Editing a nanobody against a Rhodobacterales CPCC domain protein

The target was the cysteine-rich CPCC domain-containing protein from Rhodobacterales.

Target sequence: MSDKKPNISDMFVTLIAKMEARDLSGAKDIDGWFLCPCCQQPTLTEREEYETCPLCLWIDDGQDDGDADDLLPMSENEQTLTQARANFADHGDRFTADASRDAVVQTPARKAALRYLEEVRAGKPFDIEAFHTRLAKLEEHP

Starting nanobody, numbered sequentially along the chain: DVQLVESGGGLVQPGGSLRLSCAASESISKFKVMAWYRQGPGEQRELVAVIIAKIKANYADSVKGRFTISRDNAKNMVYLLMSNLRPEDTAVYYCNRDENAPWGQGTQVTVSS

In silico complex, binder last:
């Protein structure tokens, strides 16, 4: 009689409801660059616009701390934000270690961007222009 | 408060193409989701395609690979490009931001030889 599997309309209703319930008005930024919820770096131009973070490759569906353990319907990332954060901390992108080897080319530009962040963690003052200069090289040679 | 006017429907032969347009009376940039629905004769209205934010699109299985949804926030327009049309695509097509918002008149698409 009734179909117990969610149809595509039910999944979109659920997704829309989650988007409408979010309050991102307090989202943090540095000089107009919003922090990616996965890598916490100022890489995004807006929040909840499905922009791909050039550093960690998280696709910003609007998830943040409050729903980090949720797997959203029709997720572009196919993982929870919590898992993506752990992956970034481990090896510098949102993918599992196995998937990262296939999905992410370790170019000199990528290595330089990650090393810059390691230097900042070790005490180097963060310079947003220096960071974005490195990000621009990633986007030229993804 | 936002009026949505659908257009671009018509009579087309199987295998043909149409582009539907949805004109909004005011800015749609504040709406993260826009969608196309359709209602065939004697059927319930069904979701056909959705666009989330500027670029994330998703489709009903029956139209995947044949239909393309897009939006132009600067022009307050949403589009549905339909190709390789089949008789079962015959329906009145509607755009909306969710199924609880007011519906427009829709635009009729008829696929017949």
């Amino acid at each position: 009689m009734s179909d117990k599997k969610p149809n595509i309309s039910d999944m979109f209703v659920t997704l829309i409801a989650k988007m409408e319930a979010r309050d991102l008005s307090g989202a943090k930024d540095i000089d107009g660059w919003f922090l990616c919820p996965c890598c916490q770096q100022p890489t995004l131009t807006e929040r909840e616009e499905y922009e791909t973070c050039p550093l960690c490759l998280w696709i910003d569906d609007g998830q943040d701390d409050g729903d980090a353990d949720d797997l959203l319907p029709m997720s572009e990332n196919e993982q929870t934000l919590t898992q993506a954060r752990a992956n970034f901390a481990d090896h510098g992108d949102r993918f599992t270690a196995d998937a990262s080897r296939d999905a992410v080319v370790q170019t000199p530009a990528r290595k330089a961007a990650l090393r810059y962040l390691e230097e900042v963690r070790a005490g180097k003052p963060f310079d947003i222009e220096a960071f974005h200069t490195r990000l621009a090289k990633l986007e030229e040679h993804p | 408060d936002v009026q949505l006017v659908e257009s671009g429907g018509g009579l087309v032969q199987p295998g043909g193409s149409l582009r539907l347009s949805c004109a909004a009376s005011e800015s749609i940039s504040k709406f993260k989701v826009m969608a196309w629905y359709r209602q065939g004769p004697g059927e319930q209205r069904e979701l056909v395609a959705v666009i989330i934010a500027k670029i994330k699109a998703n489709y009903a299985d029956s139209v995947k690979g044949r239909f393309t949804i897009s939006r132009d926030n600067a022009k307050n327009m949403v589009y549905l490009l339909m190709s390789n049309l089949r008789p079962e695509d015959t329906a009145v097509y509607y755009c909306n931001r969710d199924e609880n918002a007011p519906w427009g008149q829709g635009t009729q698409v008829t696929v017949s030889s």

All structures and binding effects described here were predicted by a model, and none should be taken as an experimental result.

1. For K32->R, in the binder's CDR1, the model expected binding to fall. The edit kept the positive charge but moved it onto a broader guanidinium group. Neither the starting nanobody nor this variant settled reliably on the target, so there were no trustworthy contacts to explain the drop. The starting design remained the parent sequence.

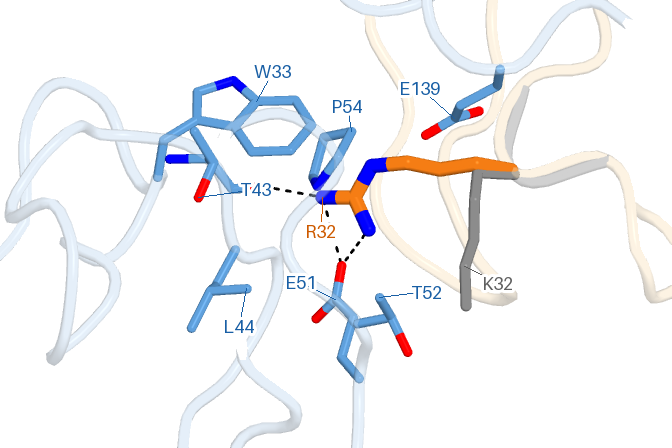
K32->R with the old binder overlaid on the new pose, showing the old side chain in gray, the new one in orange and target residues, including W33, E51 and E139, in blue. Only one of the repeated predictions is pictured each time, with dashes for its possible hydrogen bonds; the description keeps to bonds found in a majority of the models.

2. The K32->D variant was predicted to bind less strongly than the parent sequence. This reversed the charge and shortened the side chain, and the placement of the binder was again uncertain. Since keeping and reversing the charge had both fared worse, charge alone could not account for the preference for lysine, which stayed.

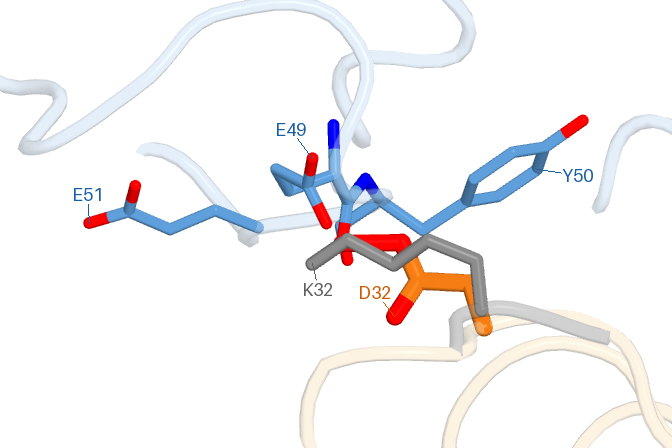
K32->D with the old binder overlaid on the new pose, near target residues E49, Y50 and E51.

3. The N58->V variant, edited in CDR2, showed far better predicted binding. The nanobody now took up a defined position, with V58 resting against the target's I8 and M74. Both are nonpolar, so a small branched hydrocarbon plausibly suited them better than an amide that needs hydrogen-bond partners. With no dependable earlier pose to compare, I could not tell how much of the gain came from this local fit. The variant became the parent sequence.

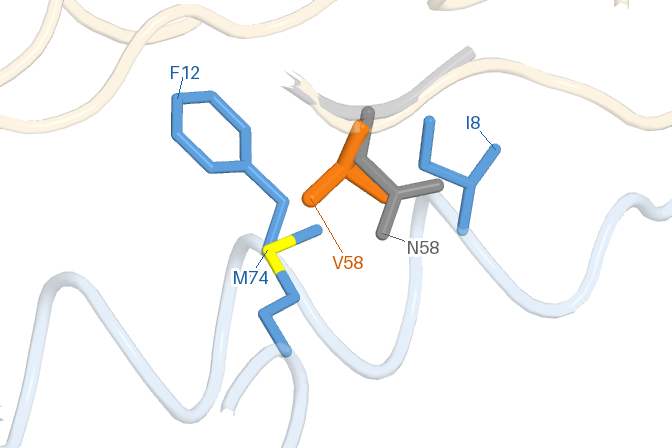
N58->V beside target residues I8, F12 and M74.

4. V33->A, in CDR1, left the binder's modelled hold on the target tighter than that of the parent sequence. Valine had lain against F12, I16 and M19 on a target helix, whereas alanine touched only F12. Next door, the binder's K32 moved its salt bridge from the target's E49 to E48. Less contact had given a better result, perhaps because the smaller side chain let the loop sit more comfortably against the helix. A33 was carried forward alongside V58.

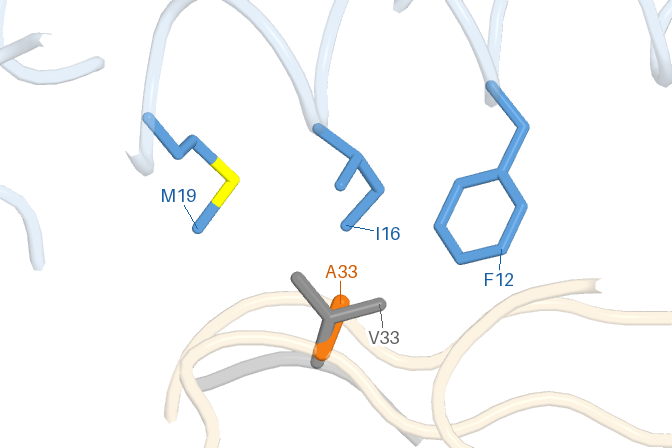
V33->A with target residues F12, I16 and M19.

5. Our model suggested that K32->T hindered recognition of the target. Lysine had packed against the target's M19 and E48 and paired its charge with E48. Threonine touched I16 and M19 but could form no salt bridge. The surrounding contacts also shifted: the binder's A33 gained I16, its A35 lost F12, and its I52 traded L15 and Y50 for F12 and I16. I inferred that lysine's long, slender chain helped bridge the helix and the acidic loop, and the parent sequence was kept.

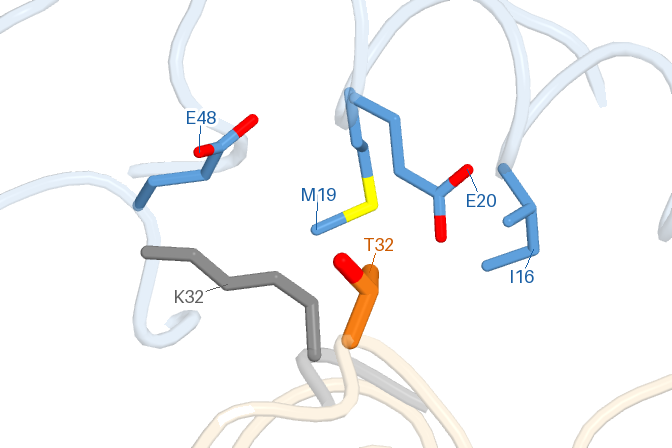
K32->T among target residues I16, M19, E20 and E48.

6. For Y59->F, in CDR2, the model expected binding to hold at about the same level. Tyrosine had only grazed the target's I8, and phenylalanine did likewise. The hydroxyl removed by this edit seemed to contribute little at the edge of the interface. The parent sequence retained Y59.

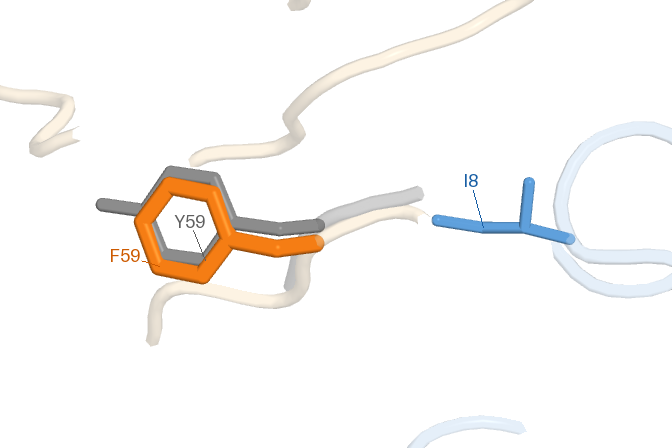
Y59->F near target residue I8.

7. The K32->W variant was expected to bind much less strongly. Tryptophan kept the contacts with the target's M19 and E48, spread onto L15, I16 and Y50, and hydrogen-bonded to the backbone of E48. The salt bridge was gone, however, and the wider contact evidently did not compensate. Taken with the other edits here, this suggested that both lysine's shape and its charge mattered, although arginine and aspartate had been tried only before a pose emerged. K32 stayed.

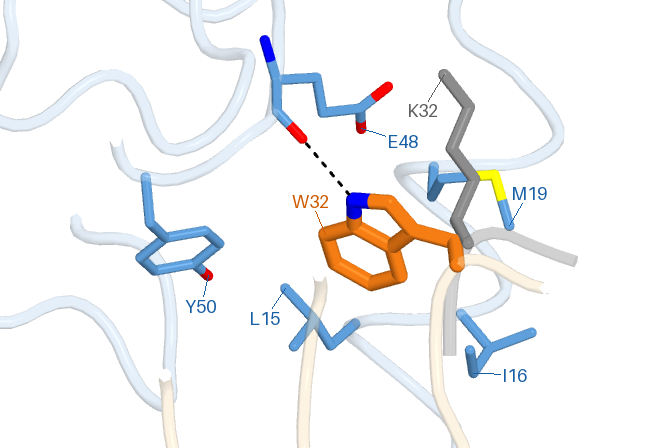
K32->W with target residues L15, I16, M19, E48 and Y50.

8. The I52->F variant, edited in CDR2, showed poorer predicted binding. Isoleucine had nestled among the target's L15, M19, Y50 and M74, and phenylalanine kept all of these while also reaching F12. No lost contact explained the decline. A rigid, flat ring may simply have fitted this hydrophobic patch less well than a compact branched side chain, and I52 was retained.

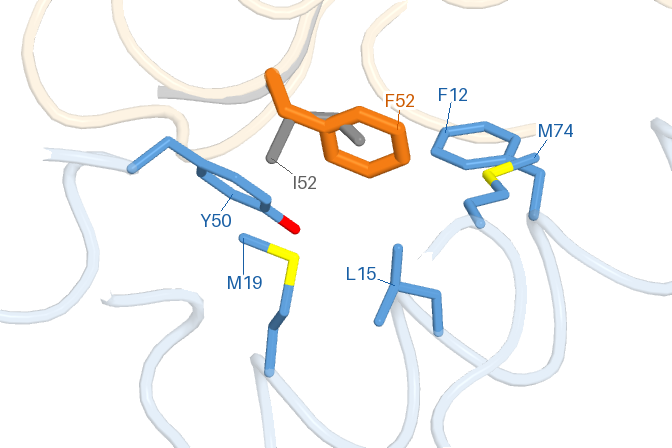
I52->F among target residues F12, L15, M19, Y50 and M74.

9. K54->W, also in CDR2, left the predicted grip on the target far looser than that of the parent sequence. Lysine had formed a salt bridge with the target's E46 and lain along E49, while tryptophan made no lasting contact. The binder's K32 also switched its salt bridge from E48 to E49. A neutral, bulky ring apparently had little to offer this run of glutamates, and the edit was dropped.

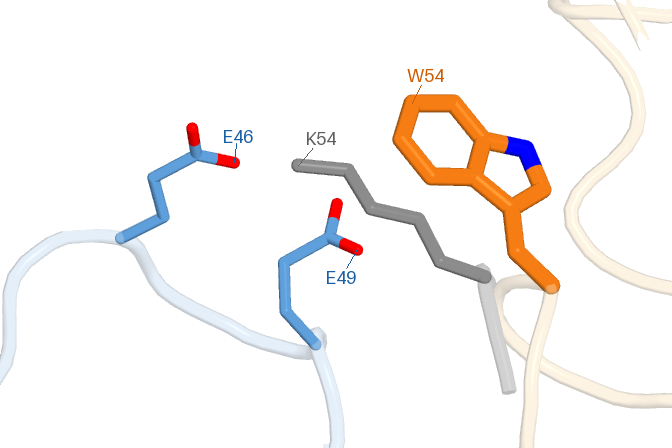
K54->W near target residues E46 and E49.

10. Our model suggested that K54->Y greatly hindered recognition of the target. Like tryptophan, tyrosine gave up the E46 salt bridge and the packing on E49 without finding a stable partner, and the binder's K32 again moved from E48 to E49. The hydroxyl was seemingly no substitute for a positive charge. Together, the two aromatic variants pointed to a need for a flexible, basic side chain at position 54, so lysine remained.

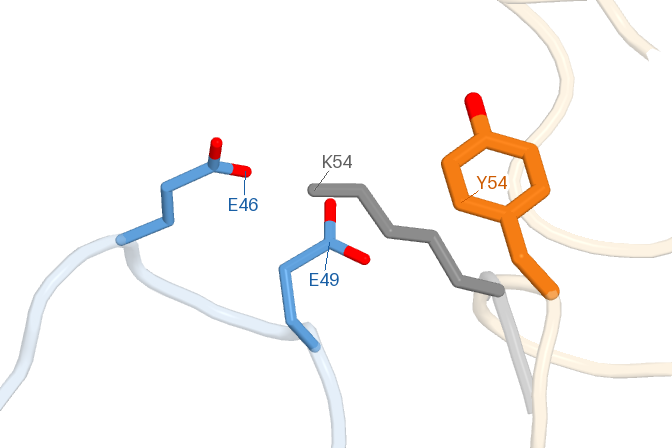
K54->Y near target residues E46 and E49.

11. For A35->L, at the end of CDR1, the model expected binding to fall. Both alanine and leucine touched the target's F12, so the added bulk bought no new partner. Meanwhile the binder's A33 picked up I16, and its I52 came away from L15 and M74. Leucine may have propped the binder off F12 and disturbed the packing nearby. The parent sequence kept A35.

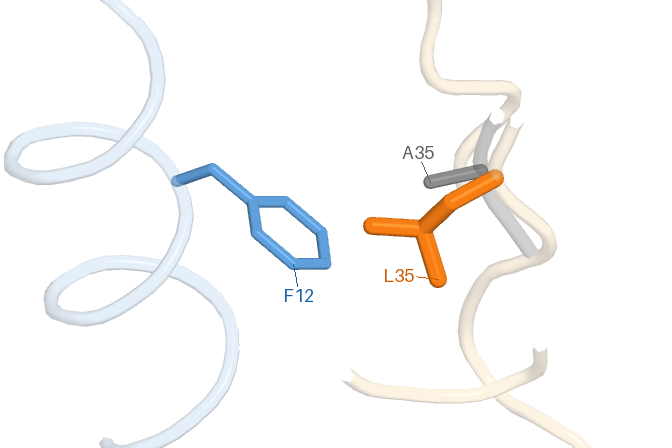
A35->L against target residue F12.

12. The A53->P variant, edited in CDR2, was predicted to bind far less strongly. Proline lay against the target's E49 just as alanine had, but its neighbors suffered: the binder's I52 lost L15, and its K54 lost the salt bridge to E46. Proline restricts the backbone and lacks an amide hydrogen, so it likely reshaped the loop that presented both side chains. Alanine was kept.

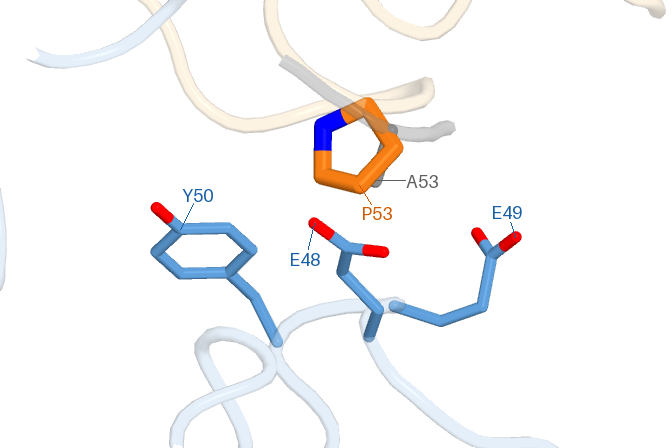
A53->P beside target residues E48, E49 and Y50.

13. The E99->W variant, edited in CDR3, showed poorer modelled binding. Glutamate had only brushed the target's S9 and V13, and tryptophan found no persistent contact at all. Elsewhere the binder's A33 gained I16, while K32 stopped packing against E48 and I52 lost M74. The cost may have come from this indirect shift, since little was lost at position 99 itself. The parent sequence was unchanged.

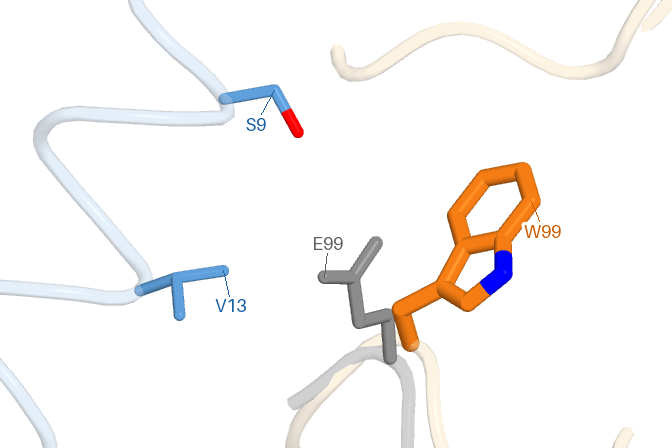
E99->W near target residues S9 and V13.

14. R97->T, in CDR3, left the predicted hold on the target about as it had been in the parent sequence. Arginine had made glancing contact with the target's F12 and I16, and threonine made none that lasted. The binder's K32 lost both its packing and its salt bridge with E48 but touched E20, while A53 and I55 gained Y50 and I52 lost M74. These changes may have offset one another, and they showed that the E48 salt bridge was not indispensable in the model. R97 stayed.

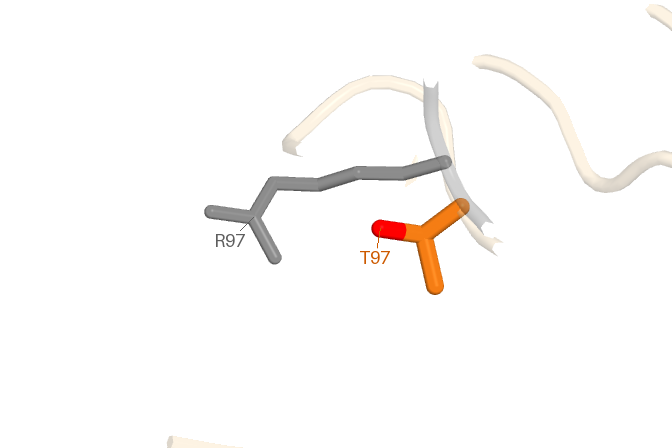
R97->T, with no target residue near enough to be drawn.

15. Our model suggested that I55->T, in CDR2, enhanced recognition of the target. Neither isoleucine nor threonine made sustained contact with it. The binder's K32 shifted its salt bridge from E48 to E49, but the same shift had accompanied the heavy losses at position 54, so the contacts did not explain the gain. A smaller, more polar residue may have suited an exposed spot on the loop. The edit was carried forward.

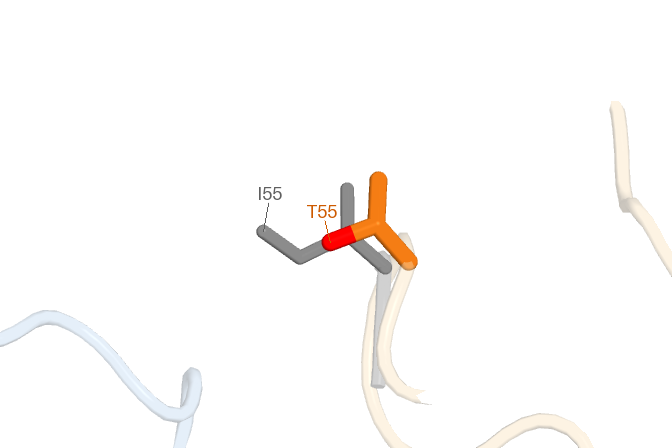
I55->T, with no target residue within drawing range.

The best design combined V33->A, I55->T and N58->V. It was predicted to bind far better than the starting nanobody, although its modelled interface carried only moderate confidence.

Final sequence: DVQLVESGGGLVQPGGSLRLSCAASESISKFKAMAWYRQGPGEQRELVAVIIAKTKAVYADSVKGRFTISRDNAKNMVYLLMSNLRPEDTAVYYCNRDENAPWGQGTQVTVSS

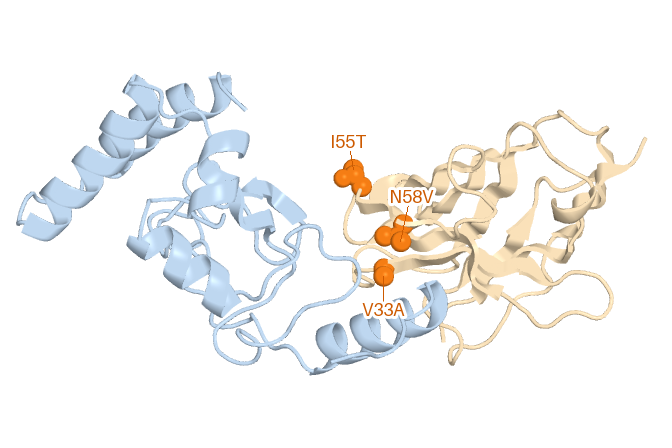
The whole final complex, with the target in pale blue, the binder in pale orange and the side chains that differ from the start as orange spheres.

Overall, the predictions favored modestly sized nonpolar side chains against the target's hydrophobic face. On the binder, that meant alanine at 33 and 35 against F12, isoleucine at 52 against L15, Y50 and M74, and valine at 58 against I8 and M74. The binder's V50 and framework L47, neither of them edited, also covered F12. Facing the target's acidic residues, the predictions favored lysine: K54 paired with E46, and K32 lay across M19 while reaching E48 or E49. The untested K56 paired with E76 and packed against Y50. Threonine was preferred to isoleucine at 55, whereas the edits at 59 and 97 made little difference. CDR3 contributed little contact, and its D98, which touched the target's I16, sat near the like charge of E20, a possible liability that was never tested. The model argued against added bulk at 33, 35 and 52, aromatic rings in place of K32 or K54, proline at 53 and tryptophan at 99. Touching more of this target did not in itself improve predicted binding.